# Fitting a minibinder to a DUF2384 protein

The target was a DUF2384 domain-containing protein from Hyphomicrobiales, possibly a single domain of it.

Target sequence: MTPDQIAALNRAISKLFNRWQVDDELGSRILALDAERYRTWRLGELNCPDDDLRLRLSLLLGIHVQLCTFFSKPERGYAWMAKPNDVFGESPLSMLSSGDLNVLVRLQAYLAAETQAPF

Its mostly helical site combined nonpolar residues (A8, L9, A12, L16, L61, V65 and C68) with the positively charged R11, K15 and R19 and the acidic D4.

The 69-residue starting binder: SEEEMEILEKGADAAYKIVEAMGPNRDIDEAKRKGDEWVDEHLAAGRSEAEIAEMKRQLHALIPLVIHD

This is the structural model for those sequences.
Amino acid sequence: MTPDQIAALNRAISKLFNRWQVDDELGSRILALDAERYRTWRLGELNCPDDDLRLRLSLLLGIHVQLCTFFSKPERGYAWMAKPNDVFGESPLSMLSSGDLNVLVRLQAYLAAETQAPF
Amino acid sequence: SEEEMEILEKGADAAYKIVEAMGPNRDIDEAKRKGDEWVDEHLAAGRSEAEIAEMKRQLHALIPLVIHD
């Protein structure tokens, strides 16, 4: 990835976290960053993400893109991420709070396999 | 896939550059048309119609996210 592409990905996910109303505690868990590195990332100052962080950011963006296929209004995708549901027994954002990369991979894969908005 | 991740990474950069070039008159529909042109100019050669349509759909999802805070 080029520096411009890295910066764009960081900015896009930071905006997405604002739309999903992700606070610092949840955001640091989703990205598996300690509090200091998460604050640095939010300020746009974490310039060399490792492969794990790059993958997490790309998967989160992919989740947003897939939700936009399901919902013509992006706000419905934002709400879906916060809404508890019977399939998972909790909201998608709560699922991601574990910080487990495999959970993030499975959520993205679940959405990619659906033909319409789940639940 | 690795290909899907690559296009998401390139698409975010493209979306920001398109929106920034439009200045204060940031109409979402115009930005999406600019996104279609960008895909046609930079990514379409040697790809199927289905691949091009998917790239355009991805960019259409990113543009509203990057155009507003």

Nothing was measured in a lab: every structure and outcome was computed. Each variant was made from, and compared with, the best design so far, called the reference. Mutations always refer to the binder.

## 1. Y16W

What happened to predicted binding with Y16W was that it went down. In binder helix 1, tyrosine had rested against target A8, R11, A12 and K15. Tryptophan lost A12 and moved its hydrogen bond from that residue's backbone to A8's, suggesting that the larger ring fitted less well.

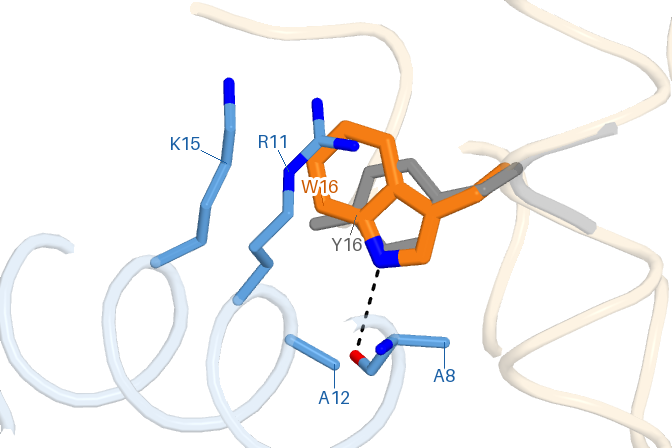
Y16W beside target A8, R11, A12 and K15, with the old side chain gray, the new one orange and target residues blue. Here and below, any dashes link polar atoms that lie close in one sampled model; only those that persist from model to model count as bonds in the text.

## 2. D13N + L62F + L65A + V66F

So, D13N + L62F + L65A + V66F versus the reference: the variant was predicted to bind far more weakly, and could not be placed reliably. In binder helix 3, L62 had covered target L61 and V65, while L65 met target A12, K15 and L16. Resizing both leucines may have spoiled that fit, though no mutation was isolated.

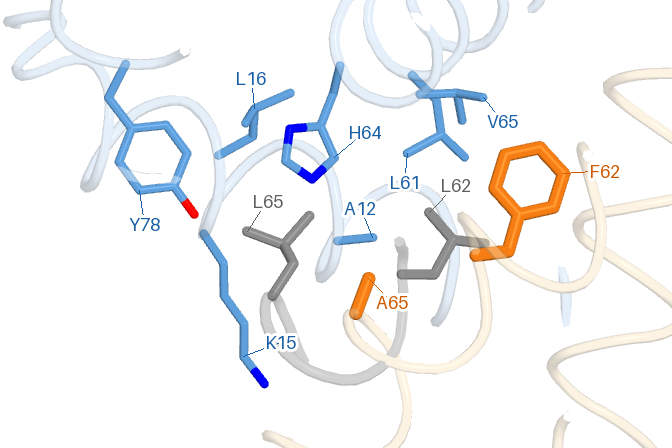
L65A and L62F near target A12, K15, L16, L61 and V65.

## 3. E20R

With E20R, affinity was expected to stay about the same. This helix 1 position lost its salt bridge to target R11, and arginine found no lasting partner. The bridge seemed dispensable, although new contacts elsewhere may have compensated.

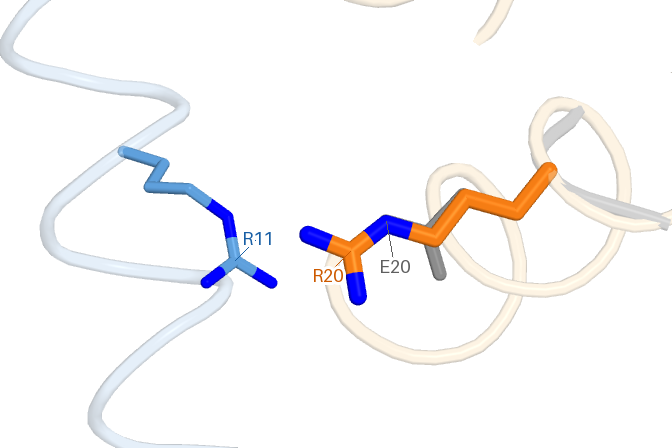
E20R beside target R11.

## 4. L8D + D13H + E20R + H68Q

What L8D + D13H + E20R + H68Q did to predicted binding was cut it sharply. No dependable arrangement emerged. Binder L8 had grazed target L61 and V65, so aspartate may have put a charge in oily surroundings. E20R had been harmless alone, but the others' effects could not be separated.

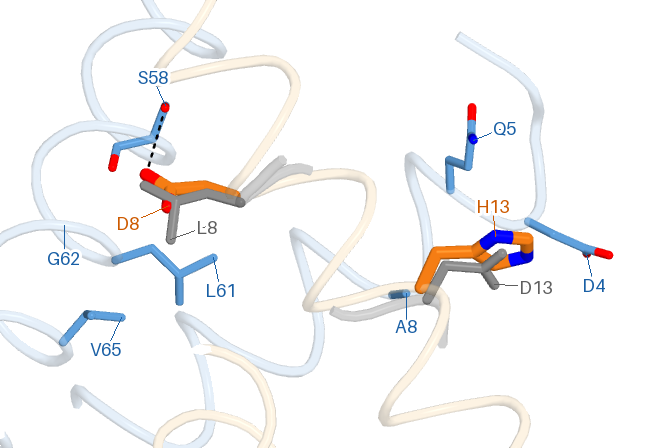
D13H and L8D near target D4, Q5, L61 and V65.

## 5. L8I + K10D + L62Y + L65F

L8I + K10D + L62Y + L65F against the reference: modelled binding was far weaker, with the binder's position uncertain. Binder L8 and K10 had only brushed the target, whereas L62 and L65 sat against it. Rigid aromatic rings may have crowded those closer contacts.

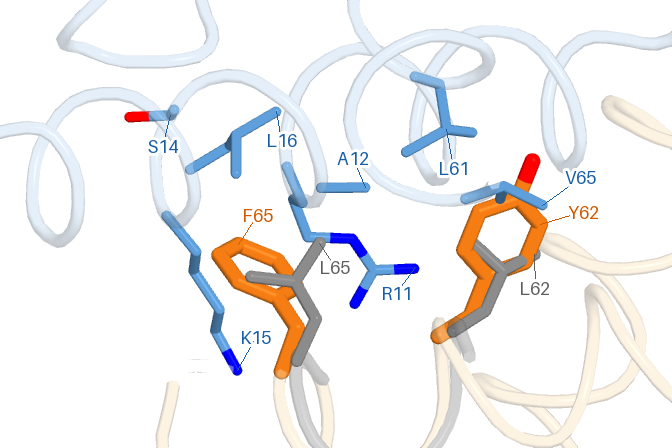
L65F and L62Y overlaid on the reference pose, near target A12, K15, L16, L61 and V65.

## 6. H68E

In the case of H68E, predicted affinity held roughly steady. This binder loop position went from skimming target K15 and R19 to forming a salt bridge and backbone hydrogen bond with R19. It also approached target E75, whose like charge may have cancelled the benefit.

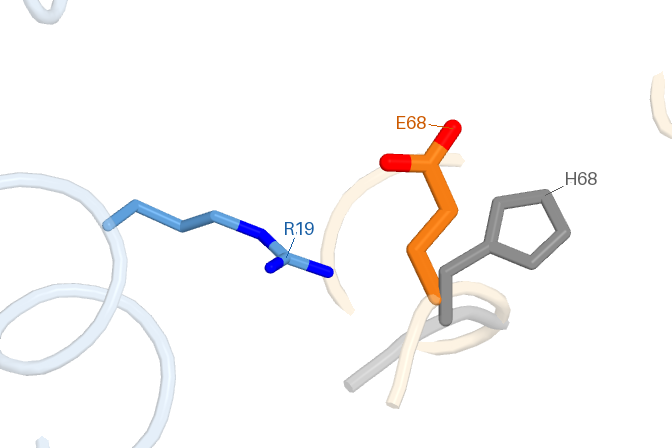
H68E beside target R19.

## 7. Q58I

What happened to computed binding with Q58I was that it hardly moved. Glutamine in helix 3 had leaned on target V65, which isoleucine scarcely reached. Binder L62 also lost that contact, and binder D69 its salt bridge to target K15. A greasier side chain apparently offered little without a close fit.

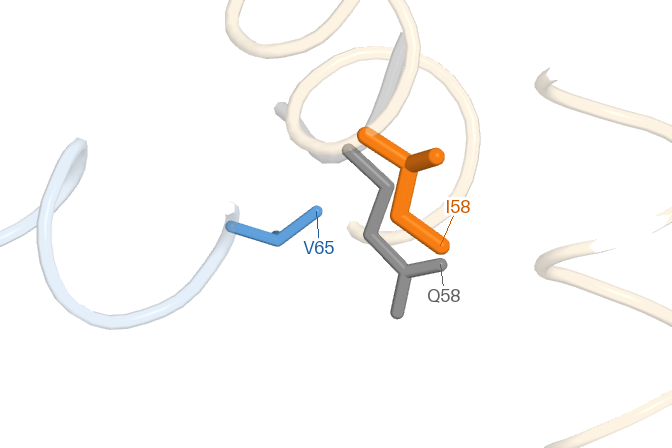
Q58I beside target V65.

## 8. Y16E

So, Y16E versus the reference: the variant was predicted to bind tighter, and became the new reference. Glutamate gave up tyrosine's contacts with target A12 and K15, kept A8 and formed a salt bridge with R11. That pairing apparently outweighed the loss of two other bridges, binder E20 to target R11 and binder E9 to target R54.

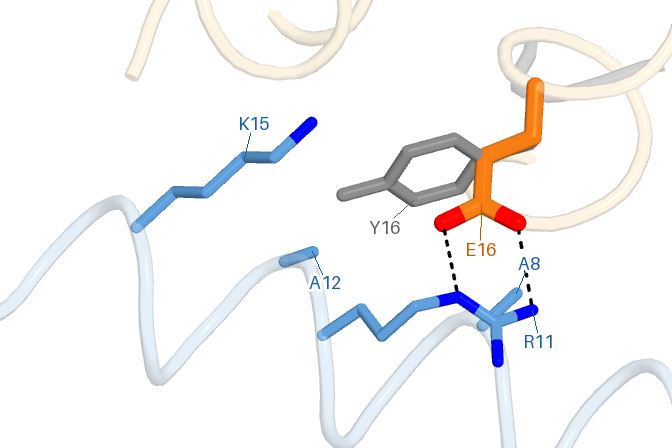
Y16E among target A8, R11, A12 and K15.

## 9. E16K

With E16K, affinity was expected to decrease, so E16 stayed. Lysine still touched target A8 but lost the bridge to R11, supporting the idea that negative charge suited this position.

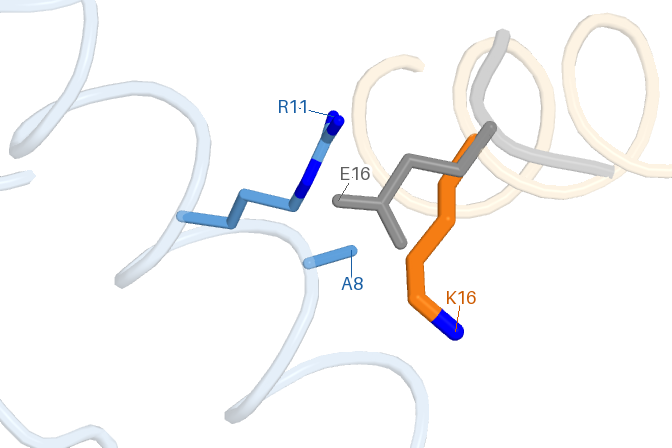
E16K beside target A8 and R11.

## 10. E4Y + A12V + L65N + V66Y

What E4Y + A12V + L65N + V66Y did to modelled binding was lower it steeply, leaving no trustworthy pose. Polar asparagine plausibly made a poor substitute for binder L65 against target A12 and L16, though the other mutations could also have contributed.

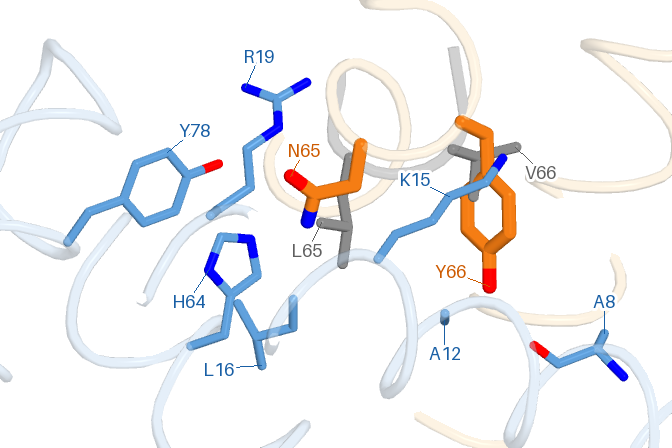
L65N and V66Y overlaid on the reference pose, near target A12, K15, L16 and R19.

## 11. E9I + G11I + A12L + D13V

E9I + G11I + A12L + D13V against the reference: predicted binding was tighter, and all four helix 1 mutations were carried forward alongside Y16E.

Where binder A12 had reached only target A8, leucine spanned target A8, L9, A12 and L61. Binder position 9 moved from target M1 to Q5, while V13 kept its Q5 contact and removed a negative charge near target D4. Binder I11 made no persistent contact. Fuller nonpolar packing and less repulsion probably helped, despite a lost bridge from binder K17 to target D4, but no single mutation could claim the gain.

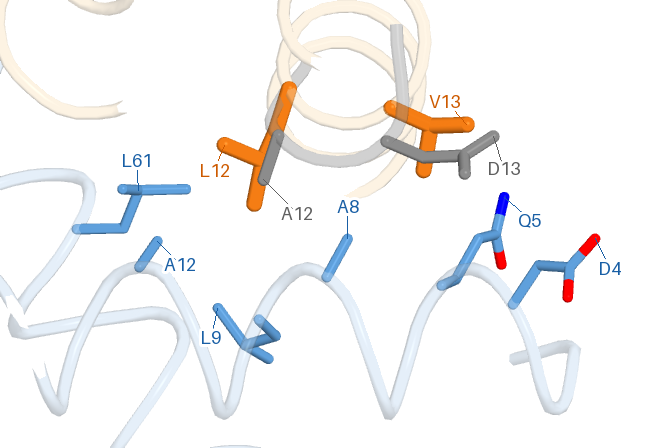
A12L and D13V among target D4, Q5, A8, L9, A12 and L61.

## 12. V13G + Q58M + L62S + D69Q

Given V13G + Q58M + L62S + D69Q, affinity was expected to fall. The binder shifted, with G13 losing target Q5 and S62 losing target L61 and V65. Binder M58 added target F119, apparently too little to compensate. Glycine may also have loosened helix 1.

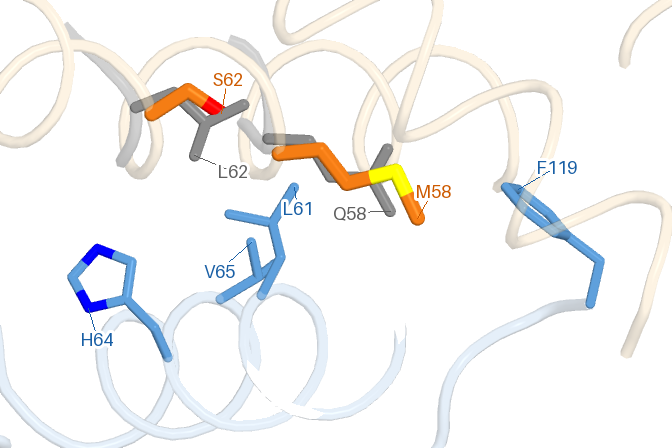
Q58M and L62S near target L61, H64, V65 and F119.

## 13. I9E + V13A + W38Y + P64T

What happened to predicted binding with I9E + V13A + W38Y + P64T was that it dropped. Binder E9 traded target Q5 for M1 and a hydrogen bond to S58, while binder A13 retained Q5. Positions 38 and 64 had little or no target contact either way. Binder L65 lost its packing against target K15 and R19, which may have contributed.

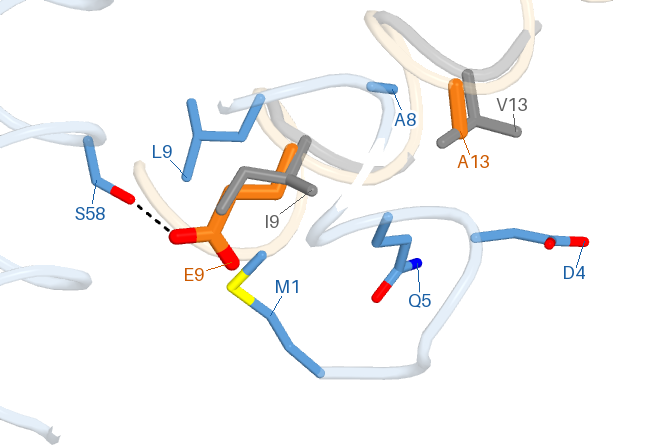
I9E and V13A near target M1, Q5 and S58.

## 14. L62V

So, L62V versus the reference: they were predicted to bind about equally, and leucine stayed. The shorter valine only grazed target L61 and V65, but binder A61 gained contacts with target H64 and V65, perhaps making up the difference.

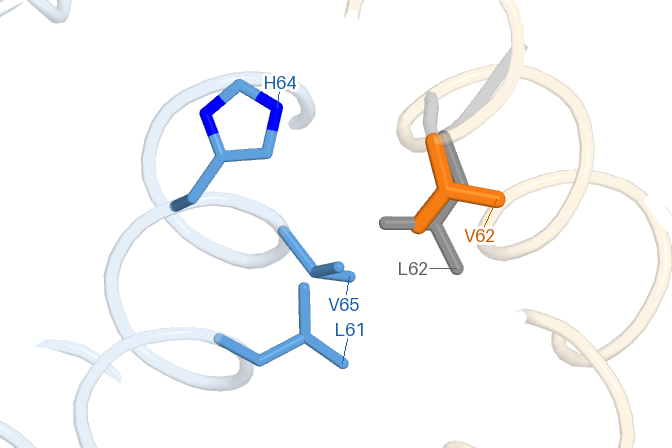
L62V beside target L61, H64 and V65.

## 15. L12A + A61G + L65Q + D69F

With L12A + A61G + L65Q + D69F, computed affinity decreased greatly. Binder A12 retained only target L61, and binder G61 scarcely reached target C68. Binder Q65 left the patch around target L16 for H64, C68, P74 and Y78. Binder F69 settled against target K15 and R19, but seemingly could not replace the lost leucine packing.

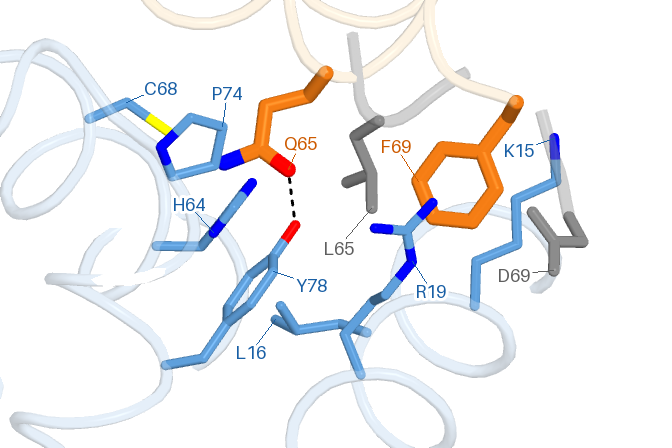
L65Q and D69F near target K15, L16, R19, H64 and Y78.

## 16. L8N + I9L + E16R + R57S

L8N + I9L + E16R + R57S against the reference: modelled binding was weaker. Binder L9 added a contact with target L9, but binder N8 loosened its hold on target L61 and V65. Binder R16 faced target R11 with a like charge, and S57 lost arginine's hydrogen bonds to target T69 and the V65 backbone. Any of these setbacks could have mattered.

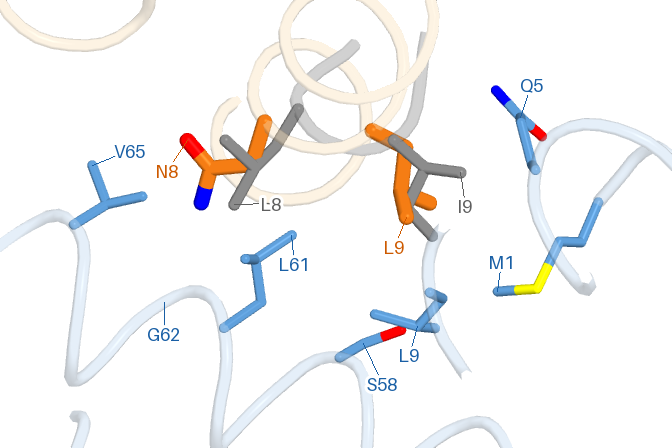
I9L and L8N near target Q5, L9, L61 and V65.

## What this target wants

The best design was variant 11, carrying E9I + G11I + A12L + D13V + Y16E. It was predicted to bind far better than the start, with a confidently modelled interface.

Final sequence: SEEEMEILIKILVAAEKIVEAMGPNRDIDEAKRKGDEWVDEHLAAGRSEAEIAEMKRQLHALIPLVIHD

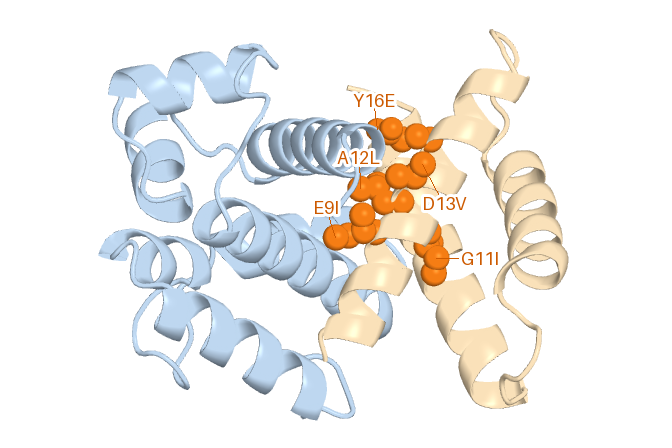
The final complex, with the target pale blue, the binder pale orange and side chains changed from the start as orange spheres.

The predictions favored a nonpolar face on binder helix 1: L12 spanning target A8, L9, A12 and L61, flanked by L8, I9 and V13. They also favored glutamate at binder position 16, opposite target R11, the only gain traced to a single mutation.

On helix 3, they favored keeping binder L65 against target A12, K15, L16 and R19. Every variant replacing it fared far worse, although each carried other mutations too. Binder position 62 accepted leucine or valine, and R57 supplied hydrogen bonds nearby.

The predictions argued against positive charge or tryptophan at binder position 16. Less certainly, because the evidence came from combined mutations, they discouraged polar residues at 8 and 65, and serine or aromatic rings at 62.